Target, an importin N-terminal domain-containing protein from jawed vertebrates: MPAIMTMLADHAARQLLDFSQKLDINLLDNVVNCLYHGEGAQQRMAQEVLTHLKEHPDAWTRVDTILEFSQNMNTKYYGLQILENVIKTRWKILPRNQCEVVKHRKQSM

Starting binder, a nanobody: EVQLVESGGGLVQAGESLRLSCAASGSISNINYMGWYRQPPGKQREGVAAIYFDDGLWYAESVKGRFAISKANAKNTVYLQMNSLRPEDTAVYYCKVISDDTAYWGQGTQVTVSS

Predicted starting complex, target first:
Amino acid sequence: MPAIMTMLADHAARQLLDFSQKLDINLLDNVVNCLYHGEGAQQRMAQEVLTHLKEHPDAWTRVDTILEFSQNMNTKYYGLQILENVIKTRWKILPRNQCEVVKHRKQSM
Amino acid sequence: EVQLVESGGGLVQAGESLRLSCAASGSISNINYMGWYRQPPGKQREGVAAIYFDDGLWYAESVKGRFAISKANAKNTVYLQMNSLRPEDTAVYYCKVISDDTAYWGQGTQVTVSS
């Protein structure tokens, strides 16, 4: 089980954390389902992947795709948490004009 | 870090009721999910009932109409009202809370239903 779950975690991390590729929304939905309905190693994998994705500096670029295309309300909520996290962390340390640029990109969704 | 404390388990006779409580404490932020699971003797843990971030409810088919999940307003506490208990409801009951992206589990409380 641990070795198999390590291979699955590596697959999800490679795909979801690779911002040079298109977001695999079905994979993201599956990972979110593992957090909510799984346990043990499967749940821990989901937790790690989702935390690293949310904390990635480019995570905000995924939000509109998540909100438009996911069929899972928990995944859509996760997308909103990405946006909240970016605002909280970047607002405190960015010059005021940089924060306005982030707000305009959010609005174009 | 979040700590979960379950209470309310015990020994009851078939047809009786129990109410389980699970209080979350510690460094609590956004709570996305509060749920109850059970592990019957010699079996894998299974979901029983859940409340999602939008107050949506879910129940396992085996408990619909008999069990009711609820939460305390403005508290970090979830309850499971278990009515019309059957011997097959005998299990260790666990609560699970998801805060942001982290899932926390309680230590479990034993429910035993005698025939």

The site is mostly helical. The binder's CDR1 and CDR2 loops meet target Tyr36, Met73, Asn74 and Tyr77, while CDR3 reaches from target Leu35 and Tyr36 to Leu50 and Lys54. In the binder's framework, Tyr37, Arg45 and Trp105 contact target Tyr36, Glu39 and Gln43, respectively.

Every structure and effect here is computed rather than measured, resting on a model's assessment of the interface. Mutations are always in the binder, and numbering is sequential along each chain, not by an antibody scheme.

## Mutant 1

Problem: Would you keep the Asn32Met, Ile98Phe mutant or drop it?

Solution: Drop it; predicted binding suffers greatly. Asn32 originally hydrogen-bonds to target Tyr36 and Gln81, and Ile98 rests against target Leu35 and Tyr36. Lost polar bonds or added bulk could be responsible, but the mutant cannot be placed reliably.

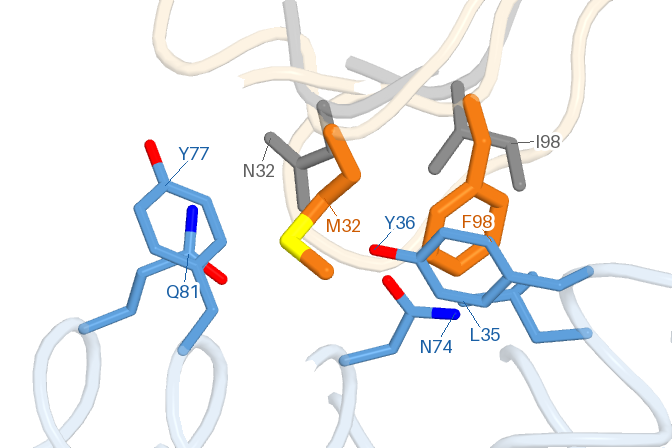
Asn32Met and Ile98Phe near target Leu35, Tyr36 and Gln81, with old side chains gray, new ones orange and target residues blue. In every panel, a dashed line is a polar contact in that particular model; the discussion ignores those that don't recur across predictions.

## Mutant 2

Problem: Briefly, what do Phe53Leu and Thr102Ile do to binding?

Solution: They are predicted to impair it. Phe53 lies against target Met73 and Tyr77, and Thr102 against target Gln47. The new contacts are uncertain, but leucine lacks the aromatic face and isoleucine the hydroxyl that may suit those partners.

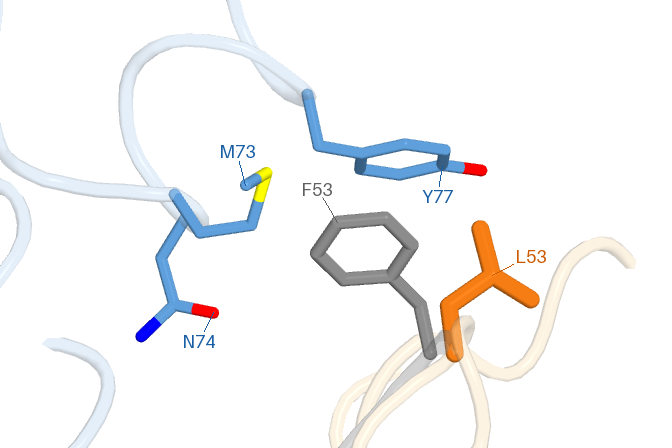
Phe53Leu beside target Met73, Asn74 and Tyr77.

## Mutant 3

Problem: Do Tyr52Ile and Phe53Ile make this binder stickier?

Solution: No, far less sticky in the prediction, with no dependable pose. The two original rings cover target Tyr36, His37, Met73, Asn74 and Tyr77, a surface that smaller, branched side chains may struggle to span.

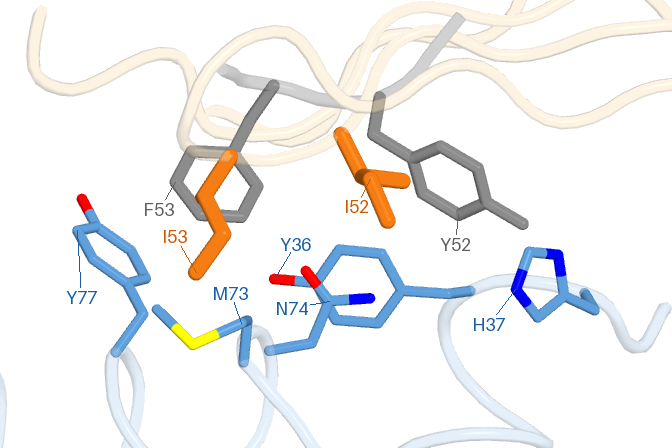
Tyr52Ile and Phe53Ile near target Tyr36, Met73 and Tyr77.

## Mutant 4

Problem: Before we order Asn30His, Lys96Trp and Asp101Met, do they hurt binding?

Solution: Yes, modelled binding suffers badly, and the pose is unresolved. Asn30 only grazes the target, but Asp101 forms a salt bridge with target Lys54. Lys96 hydrogen-bonds to target Gln43 and the backbone of Leu35, Tyr36 and Gly38, a network tryptophan probably cannot reproduce.

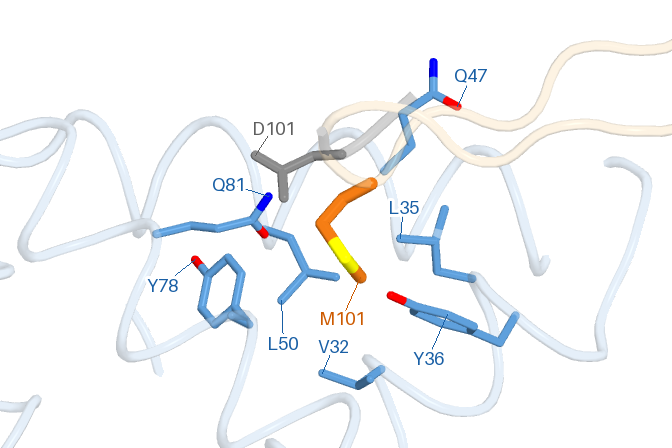
Asp101Met near target Gln47, Leu50 and Tyr78.

## Mutant 5

Problem: Do Tyr52Ser and Lys96Leu make this a better binder?

Solution: No, a much worse one is predicted, with no reliable placement. Serine removes the ring that meets target Tyr36, His37 and Asn74. Leucine's side chain cannot donate Lys96's hydrogen bonds to the target backbone, a plausible cost.

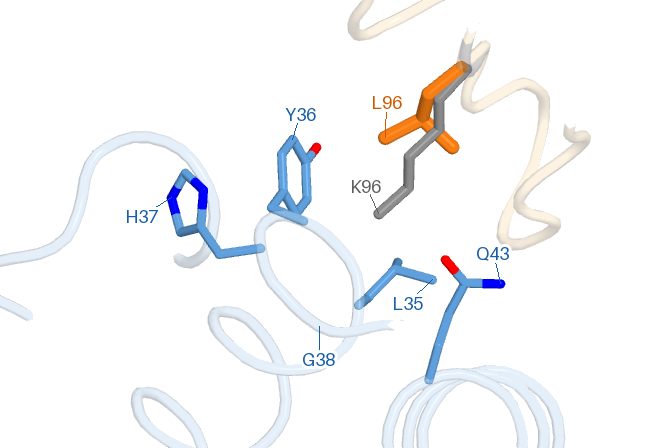
Lys96Leu beside target Leu35, Tyr36, Gly38 and Gln43.

## Mutant 6

Problem: Is binding diminished in the Tyr33Leu, Phe53Leu, Asp101Glu mutant?

Solution: Yes, computed binding is diminished. Tyr33's ring on target Tyr36 and Phe53's on target Met73 and Tyr77 both disappear. Glutamate keeps the charge that pairs with target Lys54, so the rings seem likelier causes, though the new contacts are uncertain.

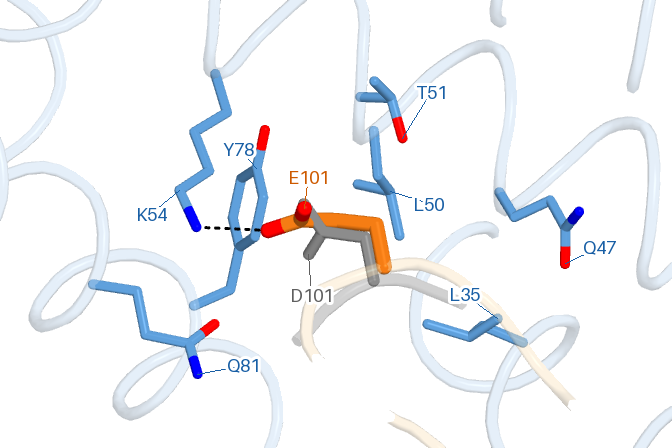
Asp101Glu near target Leu50, Lys54 and Tyr78.

## Mutant 7

Problem: Would you keep the Tyr33Phe, Ile98Ala mutant or drop it?

Solution: Either way; predicted binding hardly shifts, and the start remains the running best. Both new residues still touch target Tyr36, though Ala98 no longer reaches target Leu35. Among other changes, binder Asn32 loses its bond to target Gln81 while binder Asp100 gains a salt bridge to target Lys54, so losses and gains may cancel.

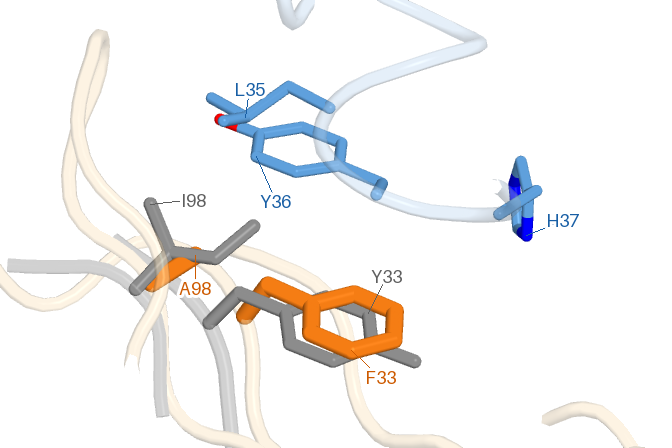
Ile98Ala and Tyr33Phe beside target Leu35, Tyr36 and His37.

## Mutant 8

Problem: Briefly, how do Tyr52Pro, Asp100Asn and Asp101Leu affect binding?

Solution: Essentially no effect is predicted, so they are not carried forward. Leu101 trades the salt bridge for packing against target Leu50, Lys54 and Tyr78. That may offset Pro52, which gives up tyrosine's contacts and merely brushes target Asn74. Binder position 100 stays peripheral.

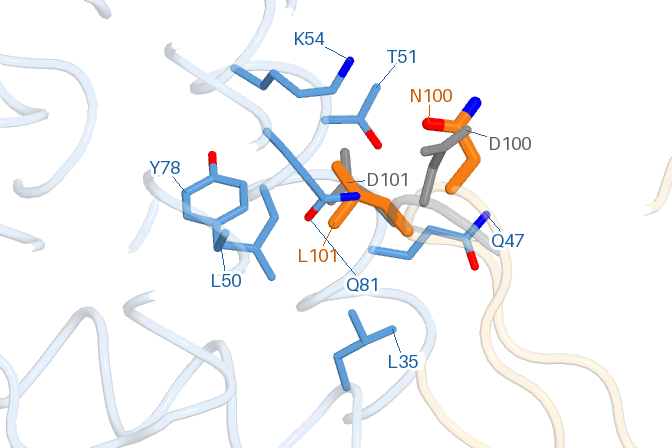
Asp101Leu and Asp100Asn near target Leu50, Lys54, Tyr78 and Gln81.

## Mutant 9

Problem: Do Asn32Gln and Ile98Gly make this binder stickier?

Solution: No, it is expected to be far less sticky, and its pose is unclear. Glutamine's extra length may misplace the amide that bonds to target Tyr36 and Gln81. Glycine offers no side chain to target Leu35 and Tyr36, and may loosen CDR3.

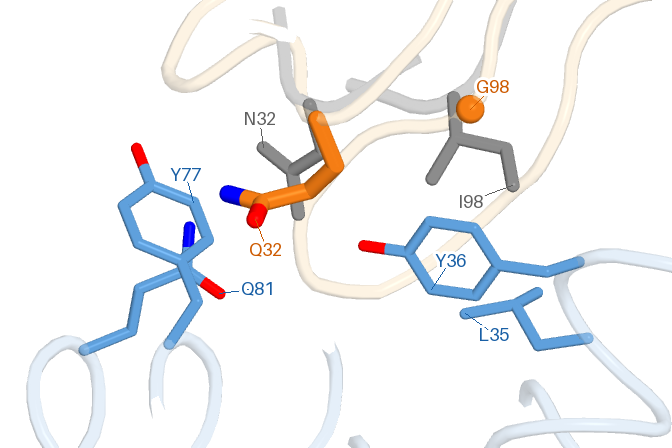
Asn32Gln and Ile98Gly near target Leu35, Tyr36 and Gln81.

## Mutant 10

Problem: Before we order Asn30Arg, Tyr52Met and Asp101Leu, do they hurt binding?

Solution: No, they are predicted to help, and this becomes the running best. Arg30 turns a marginal contact into a salt bridge with target Glu84. Leu101 again swaps its predecessor's charge pairing for packing on target Leu50, Lys54 and Tyr78. Together these may outweigh Met52's near absence of contact.

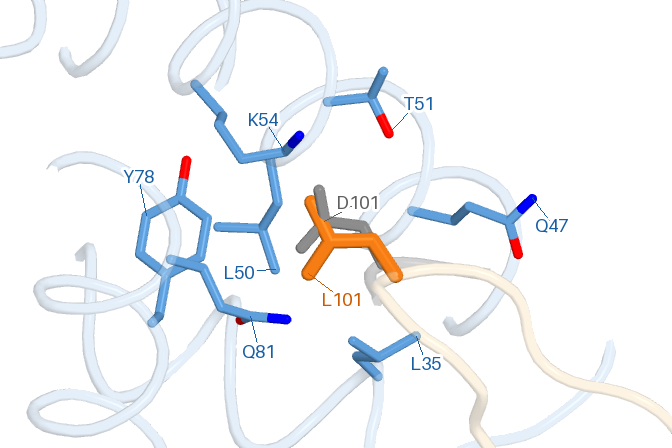
Asp101Leu beside target Leu50, Lys54 and Tyr78.

## Mutant 11

Problem: Do Tyr33Val and Lys96Tyr make the running best a better binder?

Solution: No, a far worse one in the model, without a trustworthy pose. Tyr33 and Lys96 both hydrogen-bond to the backbone of target Tyr36. Valine's side chain cannot do so, and one tyrosine hydroxyl is unlikely to replace lysine's several bonds.

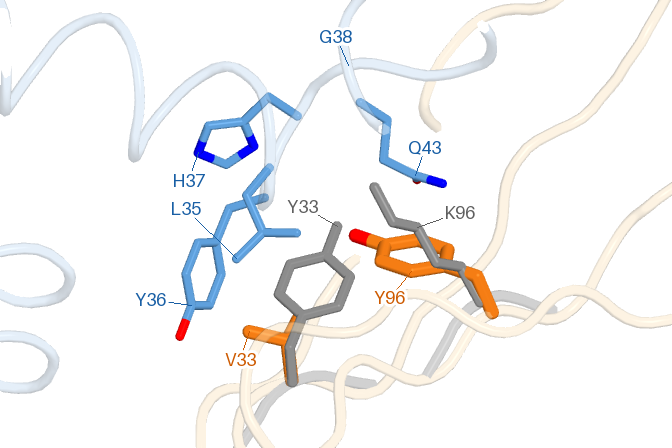
Lys96Tyr and Tyr33Val near target Tyr36, Gly38 and Gln43.

## Mutant 12

Problem: Is binding diminished in the Asn32Leu, Ile98Leu mutant?

Solution: Yes, predicted binding is sharply diminished. Leu32 lacks the amide that bonds to target Tyr36, and Leu98 reshapes the side chain facing target Leu35 and Tyr36. With both changed and the pose uncertain, neither can be blamed alone.

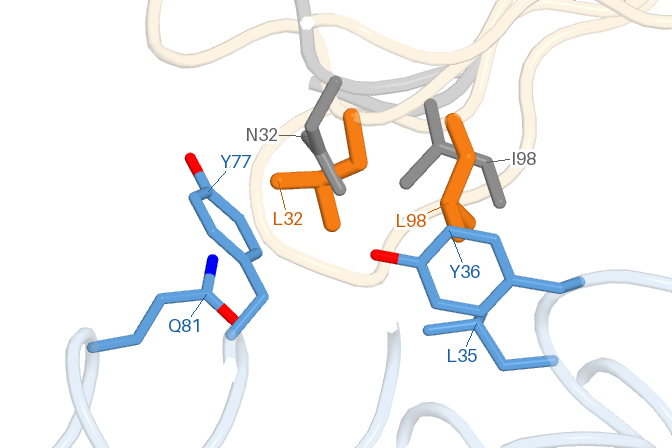
Asn32Leu and Ile98Leu near target Leu35, Tyr36 and Tyr77.

## Mutant 13

Problem: Would you keep the Asn32His, Tyr33Trp mutant or drop it?

Solution: Keep it; predicted binding improves greatly, making this the running best. His32 preserves the hydrogen bond to target Tyr36 and the contact with target Tyr77. Trp33 still lies against target Tyr36 but loses the bond to its backbone. Larger ring surfaces may fit more snugly, though the contacts alone do not explain the gain.

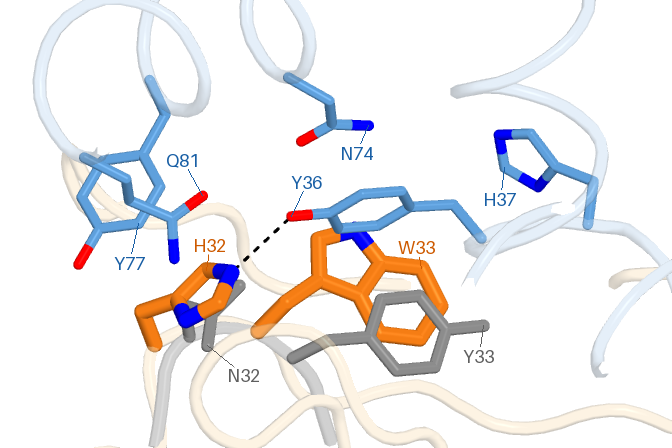
Asn32His and Tyr33Trp beside target Tyr36, His37 and Tyr77.

## Mutant 14

Problem: Briefly, what do Met52Tyr and Ser99Asp do to binding?

Solution: They improve it in the prediction, and both join the running best. Where Met52 has no stable partner, the restored tyrosine meets target Met73 and Asn74. Neither Ser99 nor Asp99 holds a target contact, but neighbouring Asp100 gains a hydrogen bond to target Gln81, so an indirect contribution is possible.

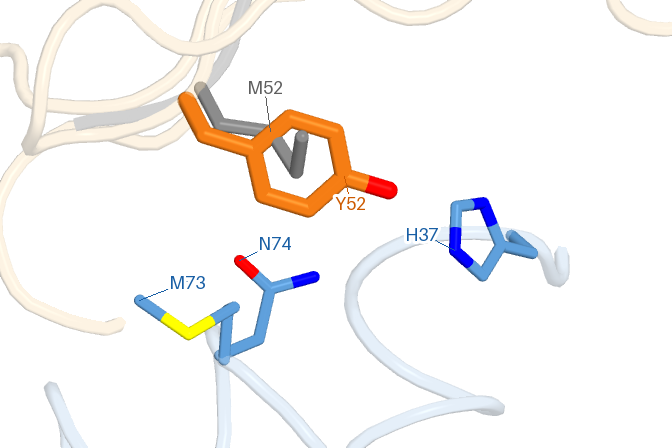
Met52Tyr beside target His37, Met73 and Asn74.

## Mutant 15

Problem: Do Tyr52Gln and Leu101Met make this binder stickier?

Solution: No, much less sticky, as modelled. Gln52 exchanges ring packing on target Met73 and Asn74 for a hydrogen bond to the latter. Met101 keeps target Leu50 and Tyr78 but loses Thr51 and Lys54. Reduced packing at both patches may explain the drop.

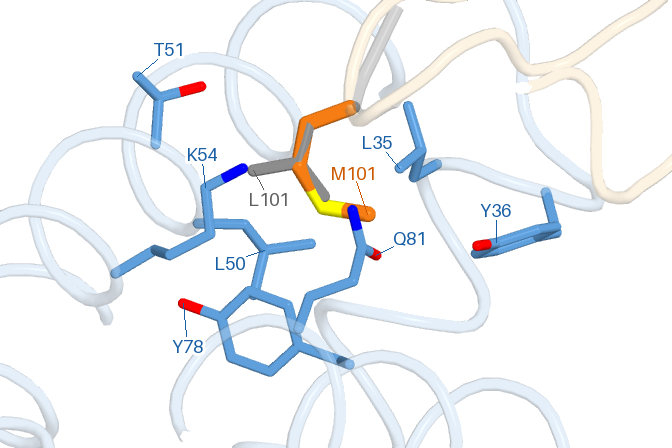
Leu101Met near target Leu50, Thr51, Lys54 and Tyr78.

## Mutant 16

Problem: Before we order Asp100Tyr and Leu101Pro, do they hurt binding?

Solution: Yes, predicted binding suffers severely. Tyr100 gives up aspartate's hydrogen bonds to target Gln81 yet gains broad contact, including target Leu35, Tyr36, Tyr77 and Tyr78. Pro101 loses target Lys54 and Tyr78, and binder Tyr52 loses target Met73. The loop may rearrange at the expense of the surrounding fit.

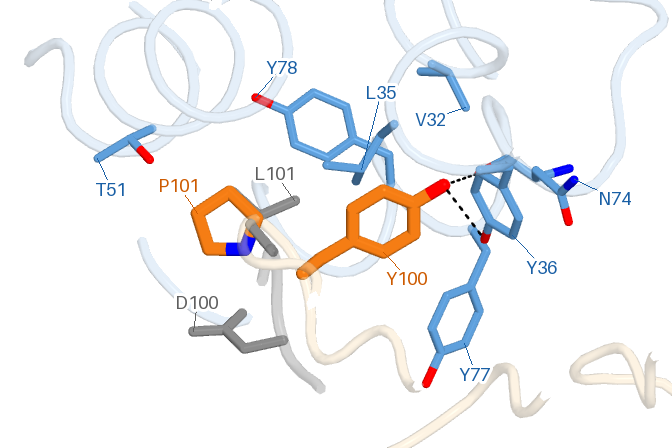
Asp100Tyr and Leu101Pro near target Tyr36, Thr51, Tyr77 and Tyr78.

## What the target wants

The best design overall is mutant 14: EVQLVESGGGLVQAGESLRLSCAASGSISRIHWMGWYRQPPGKQREGVAAIYFDDGLWYAESVKGRFAISKANAKNTVYLQMNSLRPEDTAVYYCKVIDDLTAYWGQGTQVTVSS

It carries Asn30Arg, Asn32His, Tyr33Trp, Ser99Asp and Asp101Leu. Its interface is confidently modelled, and it is predicted to bind far better than the start.

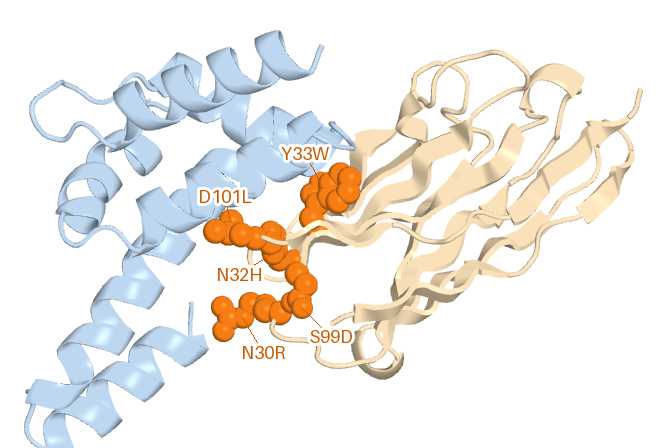
The final complex, with the target pale blue, the binder pale orange and side chains that differ from the start as orange spheres.

The predictions favor surrounding target Tyr36 with a hydrogen-bonding histidine at binder position 32, a large aromatic at 33 and isoleucine at 98, while Lys96 bonds to the nearby target backbone. They also favor rings at binder positions 52 and 53 against target Met73, Asn74 and Tyr77, leucine at 101 against target Leu50 and Tyr78, and arginine at 30 opposite target Glu84. The framework contacts persist but go untested.

Because every mutant combines mutations, these individual preferences are inferences. On that basis, the predictions argue against replacing binder Lys96, making Phe53 aliphatic, changing positions 32 and 98 together, or trading Leu101's packing for extra contacts elsewhere.